Side-chain chemistry at an antibody interface with a bacterial iron-binding protein

A polar protein surface is difficult to bind: its charges and backbone groups are already satisfied by water, and a binder must replace the interactions it displaces. This was the problem posed by a bacterial iron-binding protein, approached here with an antibody Fv.

Target sequence: MATKLTVLSNGSLRVEGTDFELVDAQGNTYGLGGRERISICRCGLSANKPYCDGSHKGHFEHDATAFDLPAPGTAPAKPTPPPATPDQPLG

Starting design: VH: EVQLVQSGAEVKKPGESLKISCKGSGYTFTSYLISWVRQMPGKGLEWMGFINPYIGLTNYAPSFQGQVTISADKSISTAYLQWSSLKASDTAMYYCARSEAVSDINPLDSWGQGTLVTVSS VL: DIQMTQSPSSLSASVGDRVTITCRASQSIYDFLAWYQQKPGKAPKLLIYAASSLQSGVPSRFSGSGSGTDFTLTISSLQPEDFATYYCQQDYDVPFTFGQGTKVEIK

The predicted pose of the binder on its target:
Amino acid sequence: MATKLTVLSNGSLRVEGTDFELVDAQGNTYGLGGRERISICRCGLSANKPYCDGSHKGHFEHDATAFDLPAPGTAPAKPTPPPATPDQPLG
Amino acid sequence: EVQLVQSGAEVKKPGESLKISCKGSGYTFTSYLISWVRQMPGKGLEWMGFINPYIGLTNYAPSFQGQVTISADKSISTAYLQWSSLKASDTAMYYCARSEAVSDINPLDSWGQGTLVTVSS
Amino acid sequence: DIQMTQSPSSLSASVGDRVTITCRASQSIYDFLAWYQQKPGKAPKLLIYAASSLQSGVPSRFSGSGSGTDFTLTISSLQPEDFATYYCQQDYDVPFTFGQGTKVEIK
Repeated sequence: MATKLTVLSNGSLRVEGTDFELVDAQGNTYGLGGRERISICRCGLSANKPYCDGSHKGHFEHDATAFDLPAPGTAPAKPTPPPATPDQPLG
Repeated sequence: EVQLVQSGAEVKKPGESLKISCKGSGYTFTSYLISWVRQMPGKGLEWMGFINPYIGLTNYAPSFQGQVTISADKSISTAYLQWSSLKASDTAMYYCARSEAVSDINPLDSWGQGTLVTVSS
Repeated sequence: DIQMTQSPSSLSASVGDRVTITCRASQSIYDFLAWYQQKPGKAPKLLIYAASSLQSGVPSRFSGSGSGTDFTLTISSLQPEDFATYYCQQDYDVPFTFGQGTKVEIK
């Protein structure tokens, strides 16, 4: 079964499947406790990083409508993720 | 075993302050969100707000914003709900409950026994 | 705010009946839906989370289904201990609103 990654608007990155592993930067594997779905924090507020703990709710805004990346070696158009100085918002 | 033990029933007059408590045990207190839920006599459940006790982050339902304060003292694994000036309409049962915190689905999986607050003149 | 509307507000049923309670969200909440049971004088108890996952220790006669806006709690064979009030709650976005409740009475 192919692993599915779903980016939820205002929310987590969901990873679902039976053939994935989560590793740290040294290549060590996280134990998933038998879970086939995990939720990865995207808001930075979780007390249990890298996992979501629900703290994003009411504090994180992102429209996760999918878009295509350009071909490798092509500079992406700048306006989709504008480098707005304060856009890591807590409120 | 996970337990949330709330402070005892309160009888108060309008205008008085009150702080009720919810002590968690049997789990790592700072790794779970704590919500407060109101149930007015004969009525349904109303979510009031949550606290992330690790970082102190709170969020309130709009009808409770500015009406109550949710806080926590993580050194004693305790969450609090407080009023600076009670009203008769604050008469209700108040529950604390914790949320599972390794998922983006955060059901209230363990509940305190409730604290009855009675406000009458 | 996301409104959660339960139907019916109350029902009476006999032991052994199949009971169905519905919950409708005012906008999509994906699978961010829990069901709780509350008996008189007691704290609520989690039955179902993530719309369809059964909480540990909850009898298998309870099941949940649905996603998006329409959700159903089913009790496949009603038992005497199941008369209670049932609440849905969304936890997609704050405030984490409850439905108004469905009281189940045994005939």

All structures and binding outcomes were computed by a predictive model, and none was measured. Binder residues are marked HC (heavy chain) or LC (light chain) and numbered sequentially along each chain; unmarked residues belong to the target.

The site combined strand residues, including S12, R14, R37 and S39, with a loop region from L45 to H59. Each candidate was compared with the baseline, the best design up to that point.

1. Binding strength for HC Y54W/L57N/N59L/N106S was predicted to be far below that of the starting design. The original residues had rested against A47 and H59 and formed hydrogen bonds to H59, K57 and the D53 backbone. The candidate could not be placed reliably, so no single swap could be blamed.

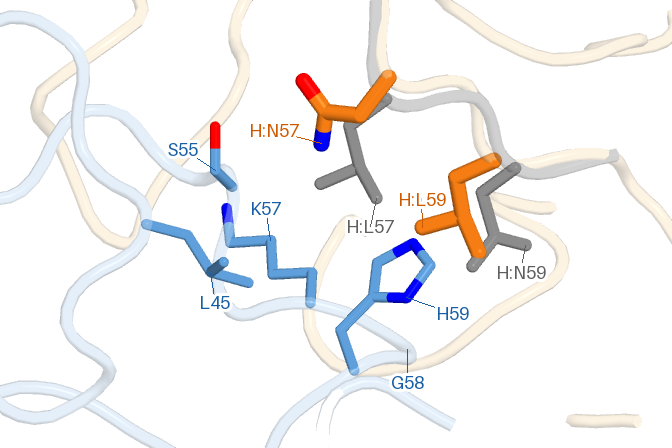
HC N59L and L57N, laid onto the earlier pose near S55, K57 and H59, with old side chains gray, new ones orange and target residues blue. Throughout, dashed lines are the polar contacts of just the one model drawn; the text goes by what most predictions agree on, which may be fewer bonds.

2. HC S31K/V102F made the binder stick more tightly in the model and became the baseline. HC K31 kept the serine's backbone hydrogen bond to N48, adding another hydrogen bond and side-chain contact. HC F102 lay against N48, which valine had only grazed. Fuller enclosure of this asparagine probably helped, although the swaps were not separated.

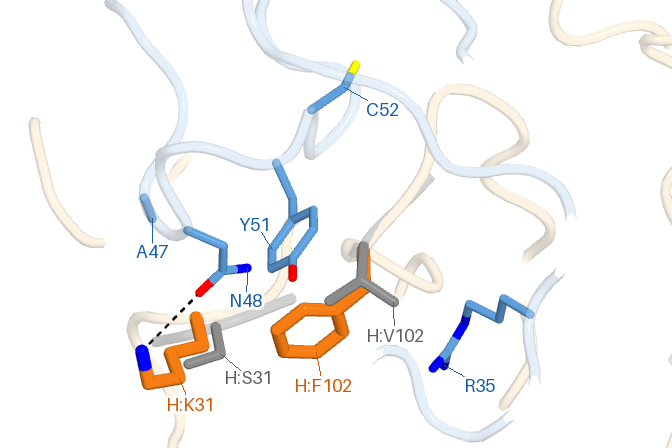
HC V102F and S31K beside N48, Y51 and C52.

3. With LC F96R, the predicted grip was about the same, and the baseline stood. A ring lying against K57 gave way to a nearby positive charge, and HC N59 lost its hydrogen bond to H59. The contacts did not explain why this was tolerated.

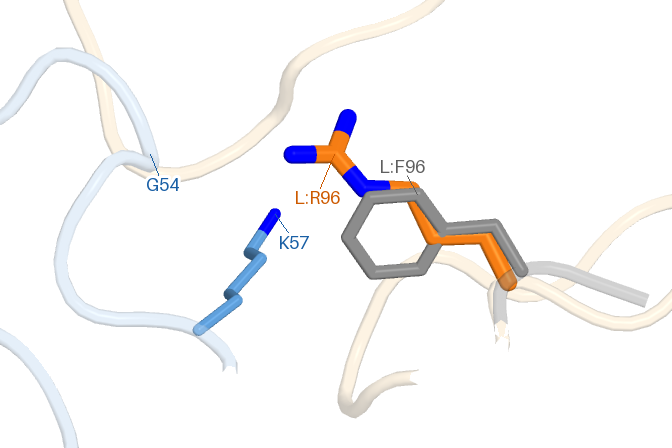
LC F96R near G54 and K57.

4. For HC L57F/I105F, the model expected binding to fall sharply. HC F57 extended the leucine's contact with H59 to L45 and S55, while HC F105 settled against R37. However, HC T58 lost its backbone hydrogen bond to H59, and HC D104 its close fit against R14. The rings may have gained surface by displacing their neighbours.

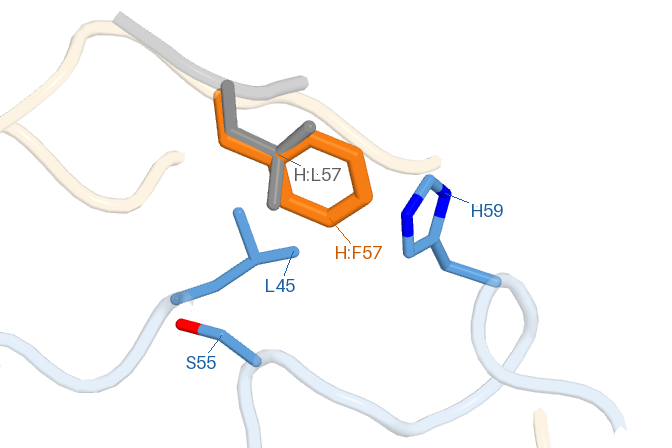
HC L57F among L45, S55 and H59.

5. HC K31S/L57Y/D104G with LC F96Y was predicted to be severely detrimental and yielded no dependable pose. Glycine removed the HC D104 carboxylate, which had paired with R14 and hydrogen-bonded to S12 and S39. That loss was a plausible cause, but residues contacting N48, H59 and K57 had changed too.

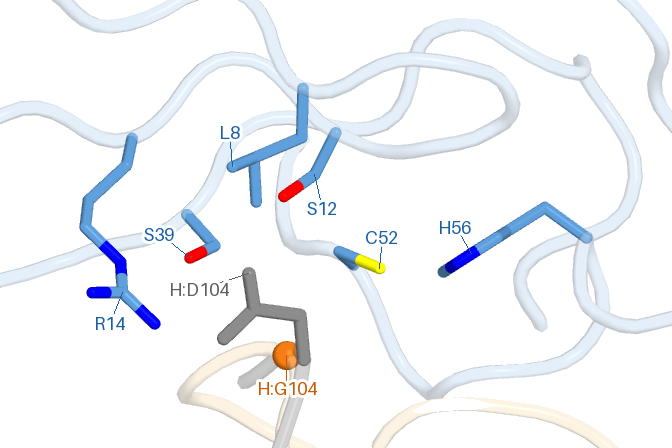
HC D104G near S12, R14 and S39.

6. HC S103I lowered the computed affinity. The backbone-to-backbone hydrogen bond with C52 survived, but HC A101 lost contact with D53. The bulkier, branched side chain perhaps disturbed the seating of CDR-H3.

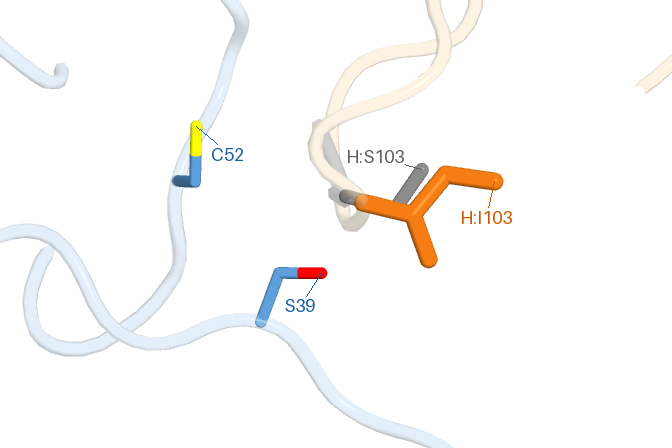
HC S103I beside S39 and C52.

7. Binding strength for HC F50R was predicted to exceed that of the baseline, and the swap was retained. Phenylalanine had only skirted the target loop, whereas arginine hydrogen-bonded to the G54 backbone. Supplying a donor to this carbonyl apparently outweighed the loss of contact between HC L33 and G54.

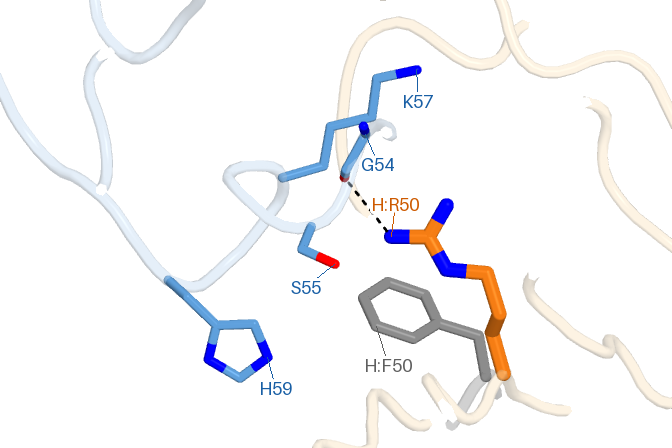
HC F50R near G54, S55 and K57.

8. LC F32D left the binder sticking less tightly in the model. Aspartate formed a salt bridge with R14 but gave up the ring's contact with L8 and R14. HC D104 also lost its fit against R14 and its backbone hydrogen bond to S39. Since HC D104 and LC D31 already paired with R14, nonpolar cover was probably worth more than another charge.

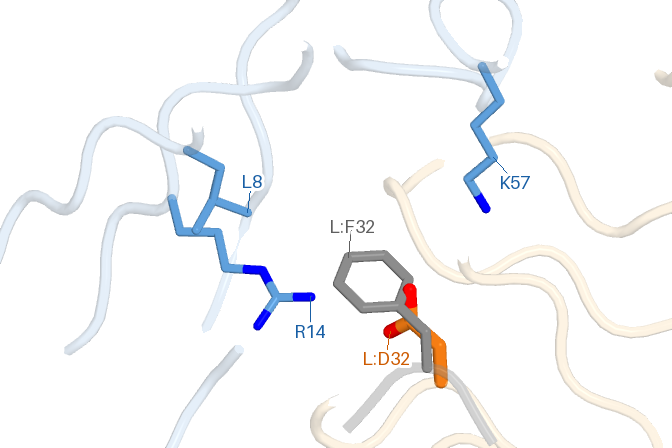
LC F32D near L8 and R14.

9. With HC F102I, the predicted grip weakened. Isoleucine merely brushed N48, and HC K31 lost its backbone hydrogen bond and close fit to that residue. Minor contacts gained elsewhere did not compensate. This single swap suggested that the ring both covered N48 and helped hold it against CDR-H1.

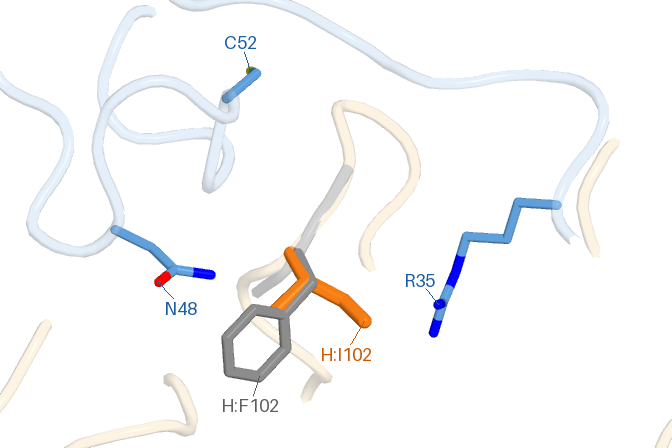
HC F102I near R35, N48 and C52.

10. For HC K31T/I55T/S103R/D104E, the model expected a steep fall in binding. HC E104 preserved the salt bridge to R14 and hydrogen bonds to S12 and S39. However, HC T31 released N48, HC T55 left L45, and HC R103 lost the backbone pairing with C52. Keeping the acid was apparently insufficient when the loop contacts gave way.

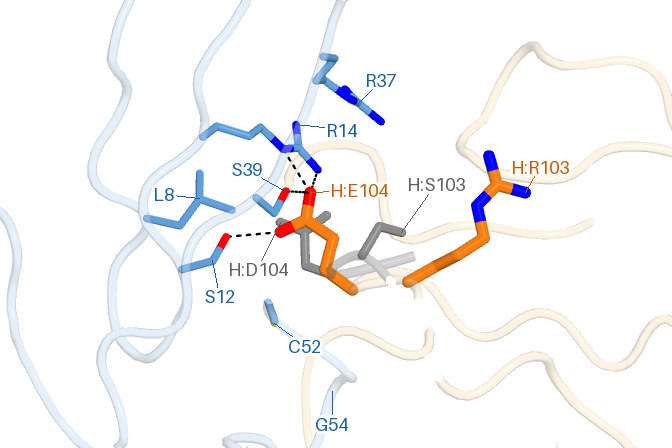
HC D104E and S103R near S12, R14, S39 and C52.

11. HC F102L with LC F96Y was predicted to harm binding greatly. Leucine still met N48, and tyrosine added a hydrogen bond to K57 while keeping the ring contact. LC D91 lost its salt bridge to K57, and HC D104 its backbone hydrogen bond to S39. These changes did not readily account for so large a decline.

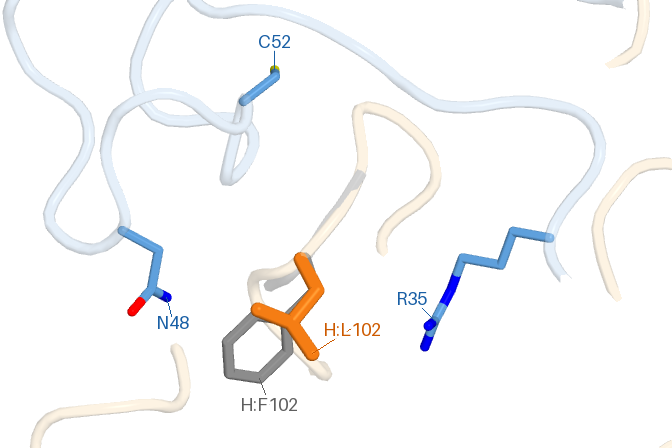
HC F102L near R35, N48 and C52.

12. HC A101S/I105N raised the computed affinity and became the baseline. Serine retained alanine's contacts with N48 and D53, while asparagine hydrogen-bonded to R37, which isoleucine had scarcely reached. HC R50 gained a hydrogen bond to the K57 backbone as HC N59 lost one, and the LC D91 salt bridge lapsed. A polar partner plausibly suited the arginine-rich strands, though neither swap was tested alone.

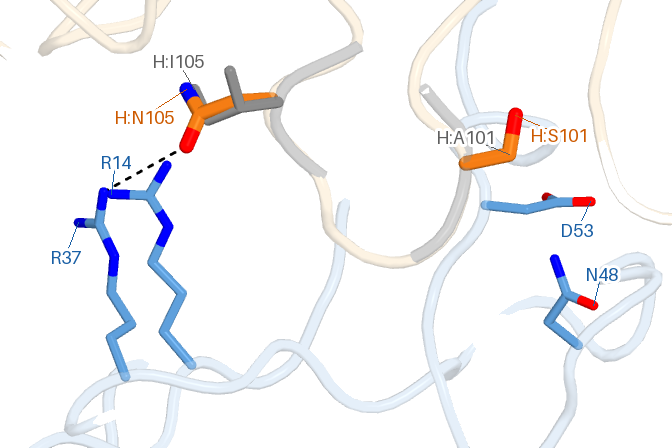
HC A101S and I105N near R14, R37, N48 and D53.

13. Binding strength for HC L33I/N52Q with LC Y92D/D93K was predicted to be higher, and all four swaps were carried forward. HC Q52 kept the hydrogen bond to S55, added bonds to D53 and the L45 backbone, and lay against A47. HC I33 stayed against D53, while the LC positions remained peripheral. Elsewhere, HC N105 bonded to R14 and the LC D91 salt bridge returned, although HC I55 left L45. Glutamine's longer reach was the likeliest contributor, but was not isolated.

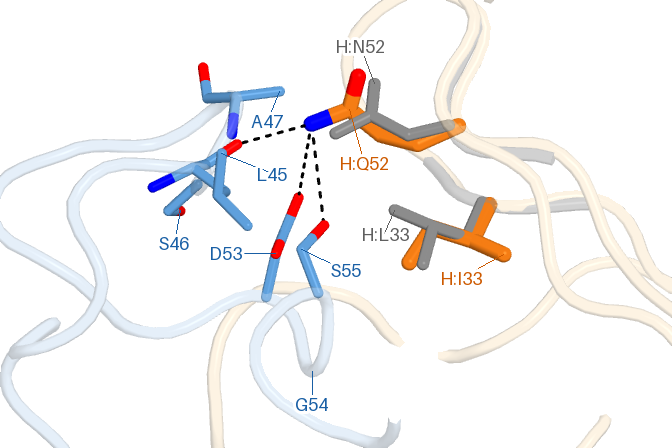
HC N52Q and L33I beside L45, A47, D53 and S55.

14. HC N59H/S101N made the modelled binder stick less tightly. The new histidine touched G58 but abandoned the hydrogen bond to target H59. HC N101 gained a bond to the D53 backbone, yet HC I33 lost contact with D53 and HC L57 with S55. The gain apparently did not repay these losses.

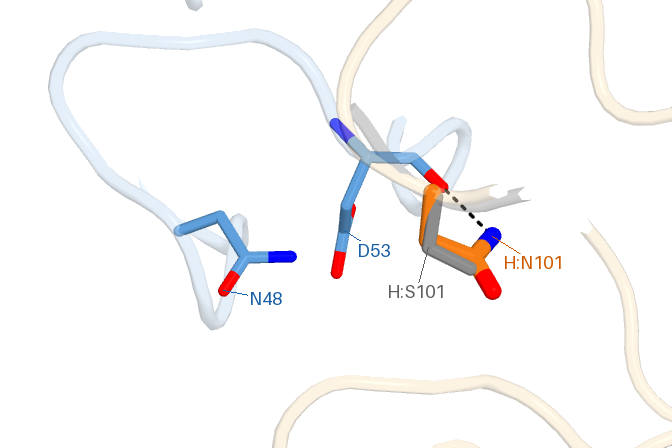
HC S101N beside N48 and D53.

15. With HC L57Y, the predicted grip was poorer. Leucine had by then nestled among L45, S55 and H59, whereas tyrosine met only L45. As in the phenylalanine candidate, HC T58 lost its backbone hydrogen bond to H59, suggesting that a ring here disturbed the neighbouring main chain.

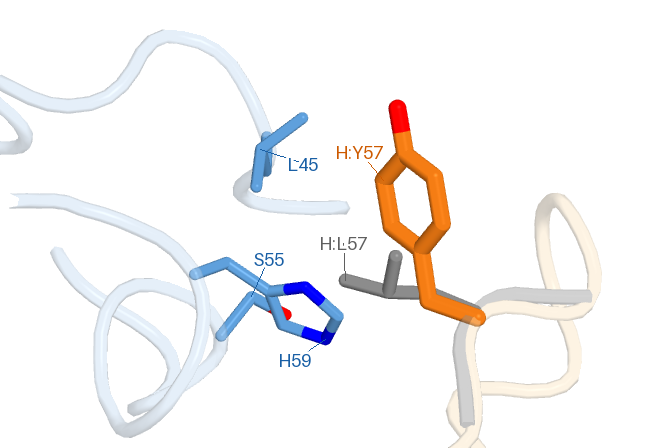
HC L57Y near L45, S55 and H59.

16. For HC I33R/D104S, the model expected binding to drop substantially. HC R33 traded close contact with D53 for a hydrogen bond to its backbone and contact with G54, while HC N106 lost its own bond to that backbone. HC S104 hydrogen-bonded to R14 and S39 but forfeited the salt bridge and the S12 bond. Loss of the charge was a likely, though unseparated, cause.

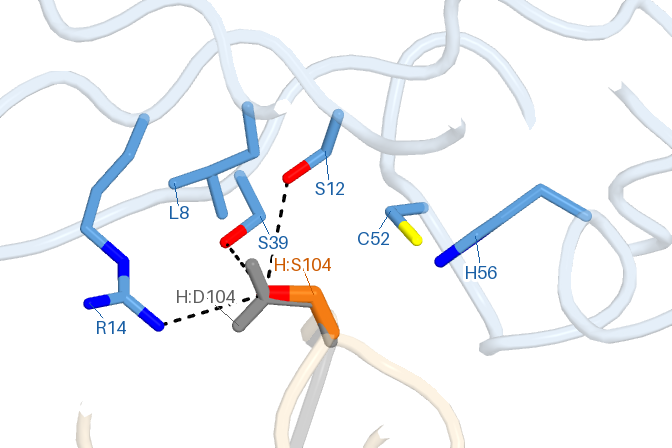
HC D104S near S12, R14 and S39.

Candidate 13 was the best design overall, with a confidently modelled interface and predicted binding far stronger than at the start. It carried HC S31K/L33I/F50R/N52Q/A101S/V102F/I105N and LC Y92D/D93K.

Final design: VH: EVQLVQSGAEVKKPGESLKISCKGSGYTFTKYIISWVRQMPGKGLEWMGRIQPYIGLTNYAPSFQGQVTISADKSISTAYLQWSSLKASDTAMYYCARSESFSDNNPLDSWGQGTLVTVSS VL: DIQMTQSPSSLSASVGDRVTITCRASQSIYDFLAWYQQKPGKAPKLLIYAASSLQSGVPSRFSGSGSGTDFTLTISSLQPEDFATYYCQQDDKVPFTFGQGTKVEIK

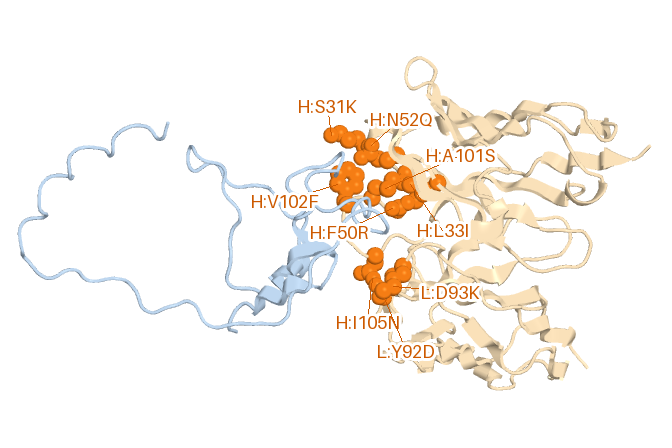
The final complex, with the target pale blue, the binder pale orange and side chains that differ from the start as orange spheres.

On the strands, the predictions favored a carboxylate at HC 104 facing R14, S12 and S39, supported by acidic LC D31, polar HC N105 and an aromatic LC F32 over L8. Along the loop, they favored long hydrogen-bonding side chains, HC R50 and Q52, that reached exposed backbone, with HC K31 and F102 enclosing N48. Small residues at HC 101 and 103 accompanied the main-chain bonds to N48 and C52, while HC L57 and N59 suited H59. LC D91 and F96 flanked K57, although the latter position tolerated arginine.

The predictions disfavored rings at HC 57, bulk at HC 103, aliphatic replacements for HC F102 and an acid at LC 32. Every candidate that replaced HC D104 also fared much worse, though always alongside other swaps. A new contact was generally a poor bargain when it cost the hydrogen bonds of its neighbours.